A nanobody against a crustacean trafficking protein

An aspartate sits on a helix of the target with an isoleucine, an alanine and a methionine close by, a negative charge in largely hydrophobic company. A second helix, a short loop and the first residue of the chain complete the site. The target is trafficking protein particle complex subunit 2-like protein from Crustacea, and the binder is a nanobody of 114 residues. All structures and outcomes described here are model predictions, and none is an experimental measurement.

Target sequence: MALCVGVISSKNEPLIISCKNKEEELNFQYMLHTSLDFIDGKLSSATKASDARDLYLGLLNSNEDAKIFGYVTNTGVKFMIIISAFDTSIREIDIRAMFRSLHSSYINLASNPFYIPGNAIASKKFIAILDRMVNQSVI

Starting nanobody sequence: QVQLVETGGGLVQPGGSLRLSCTASGFRVIFFTMTWYRQAPGKQRELVAVISGLDDTTNYTDSVRGRFTISRDNTKNMVYLQMNSLKPEDTAVYYCNVEDYDSWGQGTQVTVSS

A model of the two together, with the target as the first chain:
């Protein structure tokens, strides 16, 4: 379903990145990195649309092969999801649900007293959740 | 077109078990909070069980906790409600729901009586 999912700290440092295909990992990491500028642009210009109830930023960028969508938590943690441009089965409401479920899972991780926000994510449970997002495609 | 279809209801004696199934089409259940509700005649629809998208966190109304189990099969795009130790008070029409699409199934009747 997702080609790649990125969780980025408020300081724009990657906390975890999960990609479906290793062969495309460097390309998607570049797309995530360059899309941070589009997040900053959306945050600067969309005060009402980015209020506490709608953290979803929408489409950040696209090319012939992929679309990348963004979401920012109230604490400045950024989520990005890359979808194939050829996947016609995924609607905006599905992407919003993906982000909302990912955010809920991150909150559960962040409630762990041994997790230090801003540190790379090593939780096996959270890693498995991201792997489910990138491997939930077939059959 | 989003659709939800409940099956598996029926007549059962007190103490018995039933497994309800909700078949979803038009969206992938793995990403959505899925809910079972029930409605007895003359009563308001009440929440029974919830399963969260992705991490499968579950919650239950107090009257069914320990007796009912909600689960999900993401490969088959289905949600289940396993109902054990059934009581006459569990008699109702049971509905599967996905709030994001404001979509409900037609419901399946569960009747618990001797």
């Amino acid at each position: 379903m997702a080609l790649c999912v990125g969780v980025i700290s408020s300081k724009n440092e990657p906390l975890i990145i999960s990609c479906k295909n290793k062969e495309e990992e460097l390309n998607f990491q570049y797309m995530l990195h360059t899309s941070l500028d589009f997040i900053d642009g959306k945050l600067s210009s969309a005060t009402k649309a980015s209020d506490a109830r709608d953290l979803y930023l929408g489409l950040l960028n696209s090319n012939e092969d992929a679309k990348i969508f963004g979401y920012v938590t109230n604490t400045g943690v950024k989520f990005m999801i890359i979808i194939s441009a050829f996947d016609t089965s995924i609607r905006e409401i599905d992407i919003r649900a993906m982000f909302r479920s990912l955010h809920s899972s991150y909150i559960n991780l962040a409630s762990n007293p041994f997790y230090i926000p801003g540190n790379a994510i090593a939780s096996k449970k959270f890693i498995a959740i991201l792997d489910r997002m990138v491997n939930q495609s077939v059959i | 077109q989003v659709q939800l279809v409940e099956t598996g209801g029926g007549l059962v004696q007190p103490g018995g078990s039933l497994r309800l199934s909700c078949t979803a089409s038009g969206f992938r259940v793995i990403f959505f909070t899925m809910t079972w509700y029930r409605q007895a005649p003359g009563k308001q629809r009440e929440l029974v069980a919830v399963i969260s998208g992705l991490d499968d966190t579950t919650n239950y109304t107090d009257s069914v906790r320990g007796r009912f189990t909600i689960s999900r099969d993401n490969t088959k795009n289905m949600v289940y409600l396993q109902m054990n130790s059934l009581k006459p008070e569990d008699t109702a029409v049971y509905y599967c729901n996905v709030e994001d699409y404001d979509s409900w199934g037609q419901g399946t009747q569960v009747t618990v009586s001797s």

Residues are numbered sequentially along each chain, not by an antibody scheme. In CDR1 of the starting design, F31 lies against target M98 and M133, and F32 against target D94 and A97. In CDR2, L54 meets a group of target residues including I129 and M133, while D56 forms a salt bridge with target R132. In CDR3, D100 pairs with target R100, and Y101 hydrogen-bonds to target R91 and D94. Each mutant is made from the current lead and compared with it, beginning with this design.

D100→Y: predicted binding deteriorates sharply versus the current lead. The binder's aspartate rests against target I93 and forms a salt bridge with target R100. With tyrosine there, the nanobody cannot be placed reliably on the target, so no new contacts can be described. The lost charge and the added bulk are both plausible causes, and the edit is dropped.

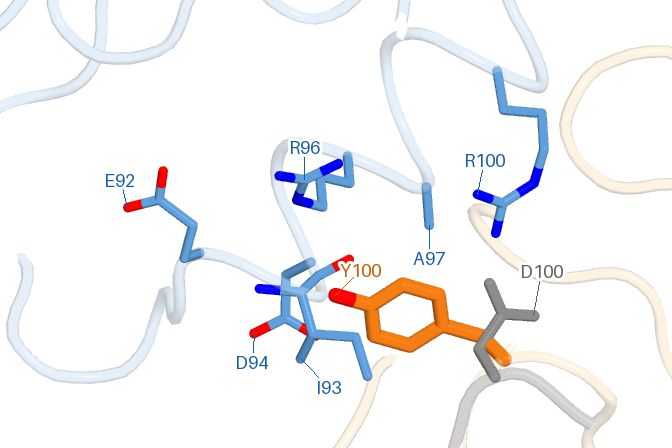
D100→Y laid onto the earlier design's pose, with the old side chain in gray, the new one in orange, and target residues including I93, R96 and R100 in blue. Only one of the repeated predictions is pictured each time, with dashes for its possible hydrogen bonds; the text goes by what most predictions agree on, which may be fewer bonds.

The R28→L mutant is predicted to bind the target better, and it becomes the current lead. Where arginine touches target M1, leucine settles against target I90 and D94, with a backbone hydrogen bond to D94. The surroundings shift too. Binder F27 gains target I93, binder F31 gains target D94 but loses its backbone hydrogen bond to target S101, and binder L54 trades target S101 and L102 for packing against R132. A compact, uncharged side chain seems to let CDR1 sit more snugly at the start of the target helix.

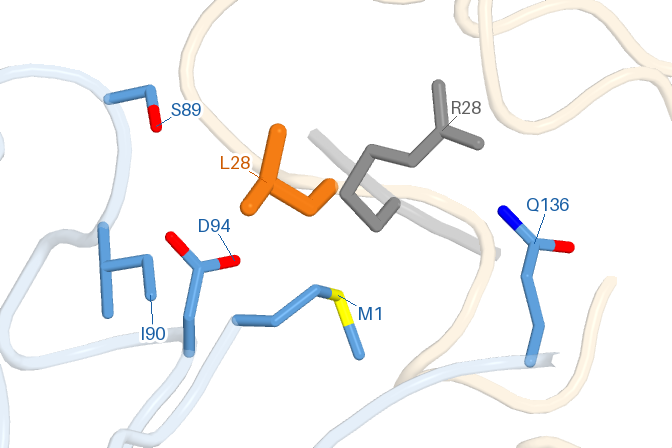
R28→L, shown with target M1, S89, I90, D94 and Q136.

The verdict on D56→S/D100→E is greatly reduced predicted binding. In the current lead these two aspartates form salt bridges, D56 with target R132 and D100 with target R100. Serine removes one charge, and glutamate moves the other outward by a methylene group. The mutant yields no trustworthy model of the complex, and this comparison alone cannot divide the blame. Neither edit is kept.

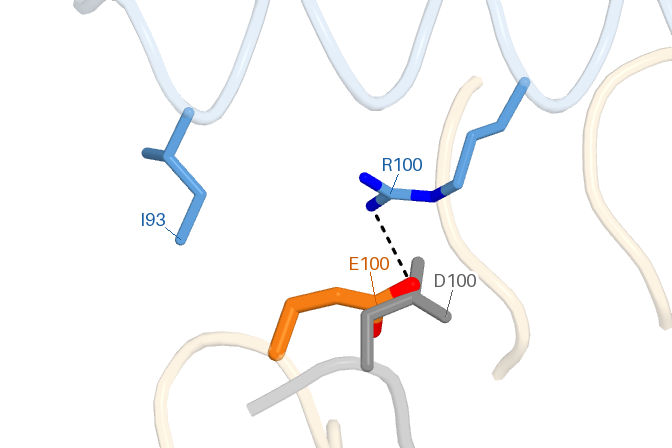
The D100→E edit of the D56→S/D100→E mutant, shown with target I93 and R100.

D100→E alone: modelled binding weakens relative to the current lead, so aspartate stays. Glutamate still touches target R100 and still forms the salt bridge, which leaves the loss unexplained by the contacts. Perhaps the longer, more flexible chain makes the same pairing at greater cost. Since the double mutant fares much worse, D56→S probably does harm of its own there.

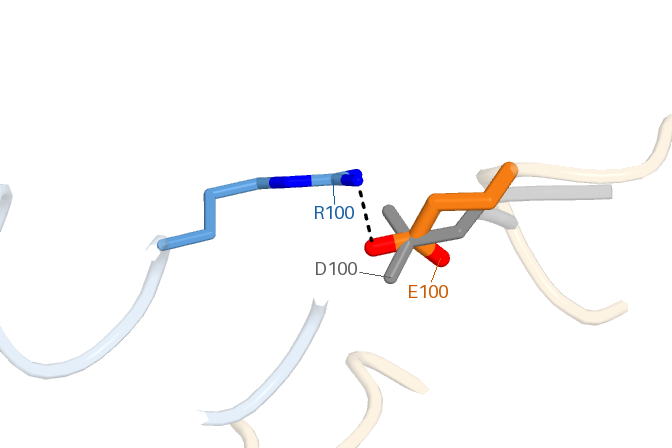
D100→E, shown with target R100.

As for the G26→Y/D55→L mutant, it is expected to bind the target better, and both edits pass into the current lead. Glycine 26 makes a backbone hydrogen bond to target R91, whereas tyrosine only grazes target R91 and I93. At binder position 55, aspartate touches target I129, while leucine spreads across target K125, A128 and I129. An alanine, an isoleucine and the hydrocarbon stem of a lysine should suit leucine better than a carboxylate, although a double mutant cannot by itself show which edit helps.

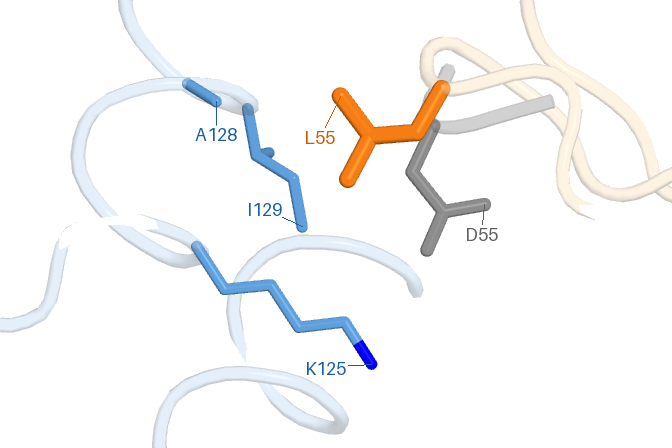
The D55→L edit of the G26→Y/D55→L mutant, shown with target K125, A128 and I129.

For Y26→Q/D100→Q, the computed verdict is much weaker binding, and the current lead stands. Glutamine 26 replaces the tyrosine's glancing contact with a hydrogen bond to target R91. Glutamine 100 stays against target R100 but, being neutral, cannot form the salt bridge. The missing charge is the likelier cause, given the earlier losses at binder position 100, but neither glutamine is tested alone.

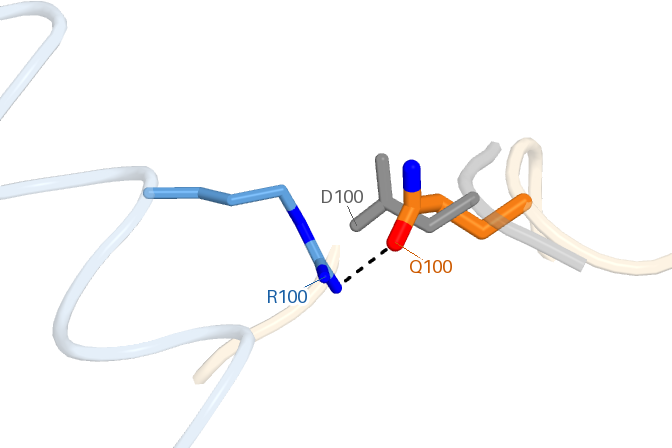
The D100→Q edit of the Y26→Q/D100→Q mutant, shown with target R100.

F27→R: predicted binding falls far below that of the current lead. Phenylalanine lies against target I93. Arginine leaves that residue for a salt bridge with target D87, a hydrogen bond to target S89 and contact with target V138, and binder Y26 picks up hydrogen bonds to target R91 and D94. Exposed polar groups must shed water before they pair, so these new bonds may be worth less than the hydrophobic contact they replace. Phenylalanine is retained.

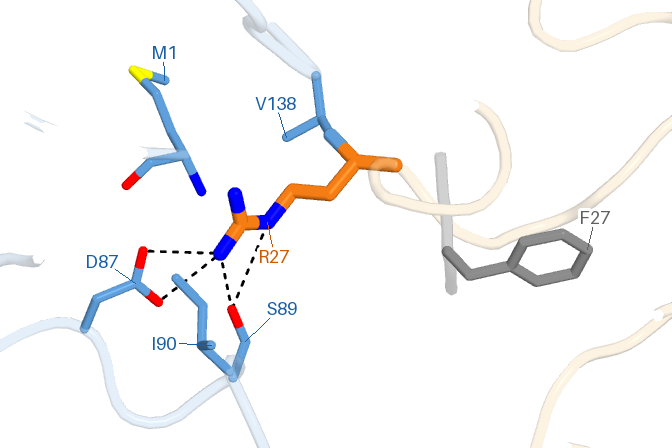
F27→R, with the old binder laid onto the new pose beside target M1, D87, S89, I90 and V138.

The Y26→R mutant is modelled as binding the target about the same, and the current lead is unchanged. The tyrosine's faint contact with target R91 and I93 gives way to a backbone hydrogen bond to R91, and binder L55 additionally reaches target S105. That an aromatic ring and a positive charge serve about equally well suggests that this side chain contributes little.

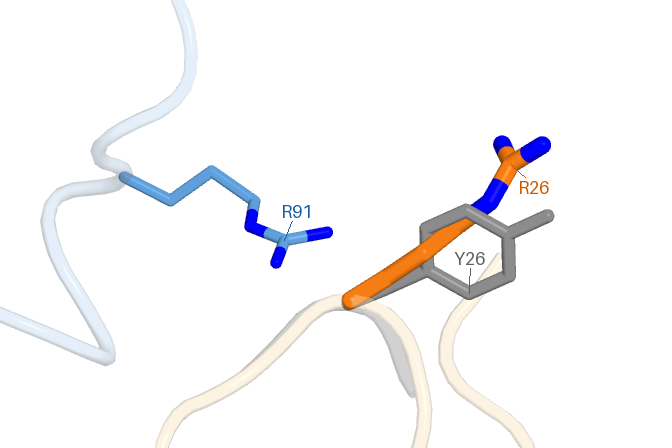
Y26→R, with the old binder laid onto the new pose beside target R91.

The verdict on F32→Y is a large drop in predicted binding. Phenylalanine sits against target I93, D94 and A97. Tyrosine keeps its packing against D94 and A97 and adds hydrogen bonds to the target backbone at I93 and D94, as well as to the D94 side chain. These contacts do not account for the loss. One possibility is that the ring is already so close to the helix that an extra hydroxyl crowds it. The edit is discarded.

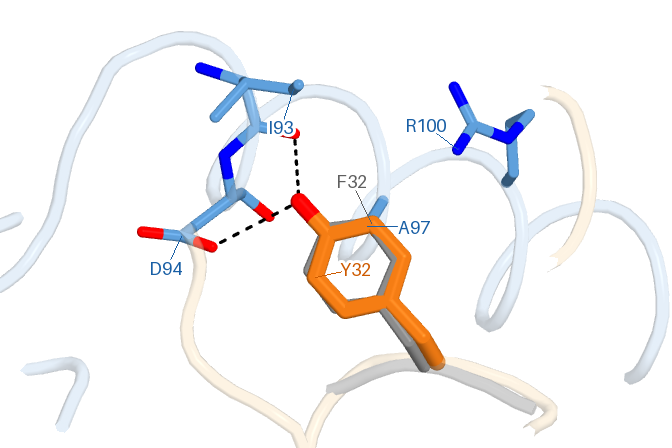
F32→Y, shown with target I93, D94, A97 and R100.

L28→G: computed binding deteriorates severely, and leucine stays in the current lead. Glycine has no side chain to lay against target I90 and D94, and the mutant finds no dependable position on the target. It also makes the backbone more flexible than either leucine or the original arginine does, so the loop may lose its shape along with its packing.

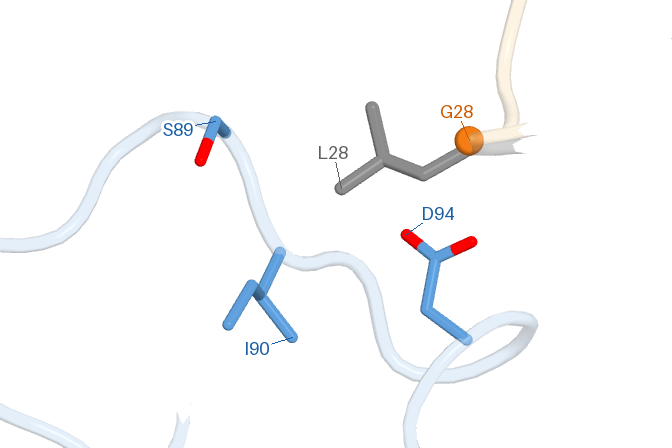
L28→G laid onto the earlier design's pose, shown with target S89, I90 and D94.

With the Y26→G mutant, the expectation is that it binds the target about the same, so the current lead keeps its tyrosine. Glycine gives up the light touch on target R91 and I93 and recovers its original backbone hydrogen bond to R91. This reversion also separates the two edits of G26→Y/D55→L. Because undoing the first costs nothing evident, the earlier gain can reasonably be assigned to L55.

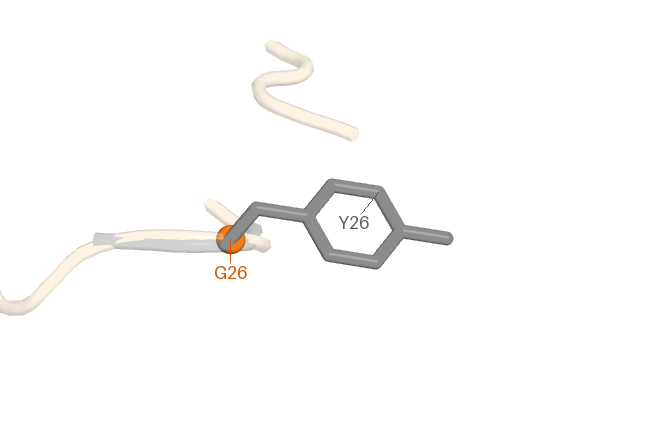
Y26→G, with the old binder laid onto the new pose and no target residue near enough to be drawn.

The verdict on F32→H is improved predicted binding, and this mutant becomes the current lead. Histidine preserves the phenylalanine's contacts with target I93 and A97 and turns simple contact with target D94 into a hydrogen bond. Binder F31 also gains target I90. Tyrosine bonds to the same aspartate yet fares badly, so a hydrogen bond is evidently not sufficient. The likely advantage of histidine is that it offers a polar partner from within a smaller ring.

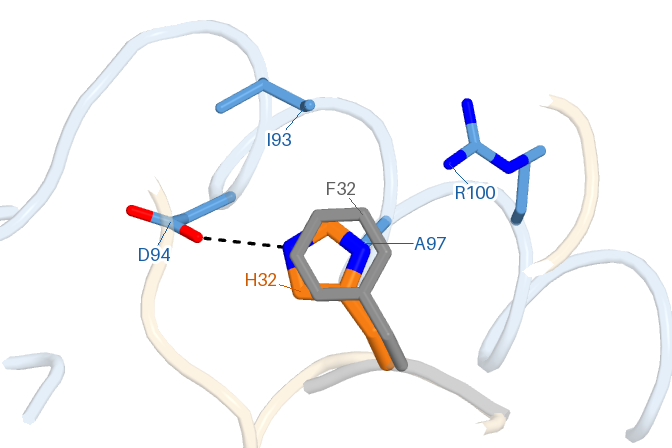
F32→H, shown with target I93, D94, A97 and R100.

Y26→L/L55→N: modelled binding declines versus the current lead, and neither edit is carried forward. Tyrosine 26 by now rests against target R91, while leucine only skims target R91 and I93. Asparagine 55 keeps target I129 but loses A128. Elsewhere, binder L54 gains target I129 and binder I30 loses target M1. Given the tolerance of position 26, suspicion falls on the return of a polar group at position 55, though that edit is not isolated.

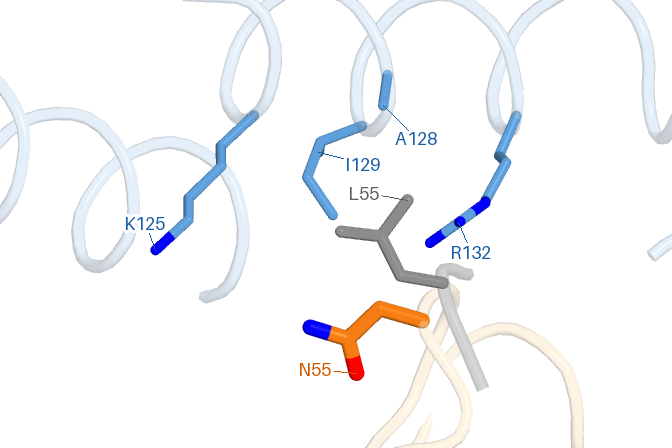
The L55→N edit of the Y26→L/L55→N mutant, shown with target K125, A128, I129 and R132.

The I30→M/F31→W mutant is predicted to bind the target far worse, and it is set aside. Binder residue 30 moves from target M1 to Q136. Tryptophan keeps the phenylalanine's contacts with target M1, D94 and M98 but exchanges I90 for M133. The larger ring may displace CDR1 from its seat, or the methionine may be a poor substitute for the branched isoleucine. The two effects cannot be separated here.

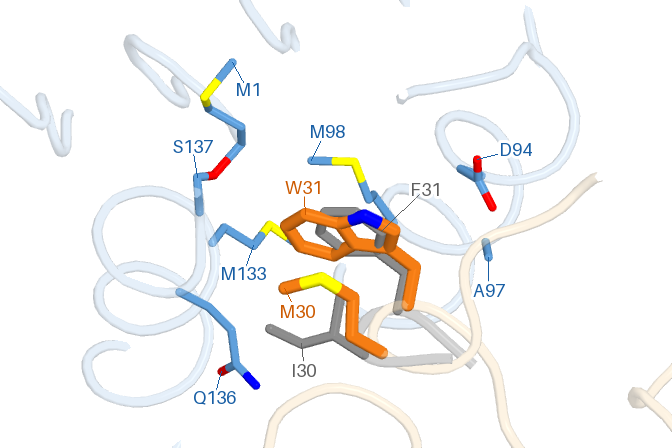
I30→M/F31→W, shown with target residues including M1, D94, M98, M133 and Q136.

On L54→P, the verdict is reduced predicted binding, and leucine remains. Leucine lies against target R132 and M133. Proline keeps R132, adds a backbone hydrogen bond to it, and touches target I129 in place of M133. In CDR1, I30 loses target M1 and F31 loses target I90, which suggests that the shorter, rigid residue alters how the neighbouring loop meets the target as well.

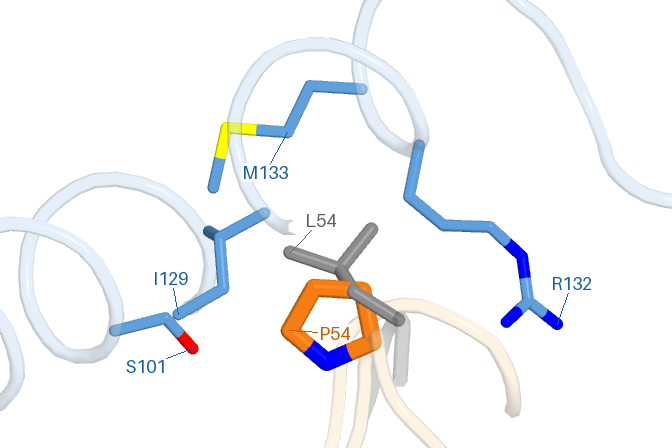
L54→P, shown with target S101, I129, R132 and M133.

The best design overall carries G26→Y/R28→L/F32→H/D55→L. It is predicted to bind far better than the starting nanobody, and its interface is modelled with confidence.

Final nanobody sequence: QVQLVETGGGLVQPGGSLRLSCTASYFLVIFHTMTWYRQAPGKQRELVAVISGLLDTTNYTDSVRGRFTISRDNTKNMVYLQMNSLKPEDTAVYYCNVEDYDSWGQGTQVTVSS

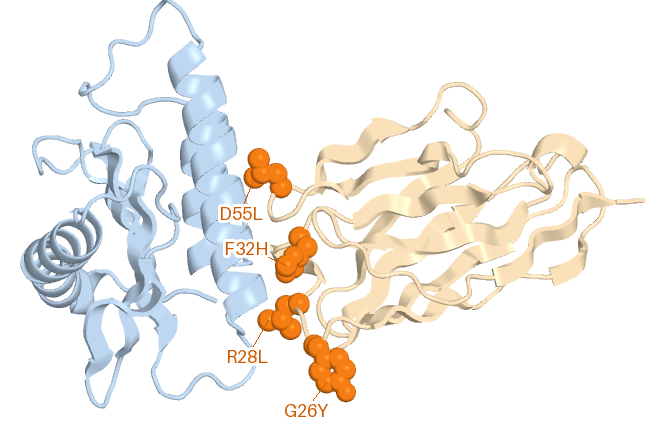
The whole final complex, with the target in pale blue, the binder in pale orange, and the side chains that differ from the start as orange spheres.

Against this target, the predictions favor a mostly hydrophobic CDR1 gathered around target D94. Binder F27 covers target I93, L28 meets target S89, I90 and D94, and I30 and F31 together engage target M1, with F31 extending to I90, D94 and M98. Position 32 does best with histidine, a small ring that can both pack against the helix and hydrogen-bond to the aspartate. Position 26 is permissive, accepting glycine, tyrosine or arginine about equally. In CDR2 the predictions favor two leucines, L54 against target R132 and M133 and L55 against target A128 and I129. In CDR3, where Y101 lies against target I93, they favor aspartate at position 100 as the partner of target R100.

The predictions argue against lengthening or neutralizing binder D100, and against arginine at 27, glycine at 28, tyrosine at 32 or proline at 54. With less certainty, because the evidence comes from paired edits, they discourage a polar residue at 55, the combination of methionine at 30 with tryptophan at 31, and the removal of D56, although its salt bridge is absent from the final model. Extra hydrogen bonds and salt bridges do not by themselves improve predicted binding here, and they appear most useful when the side chain fits and the surrounding hydrophobic contacts survive.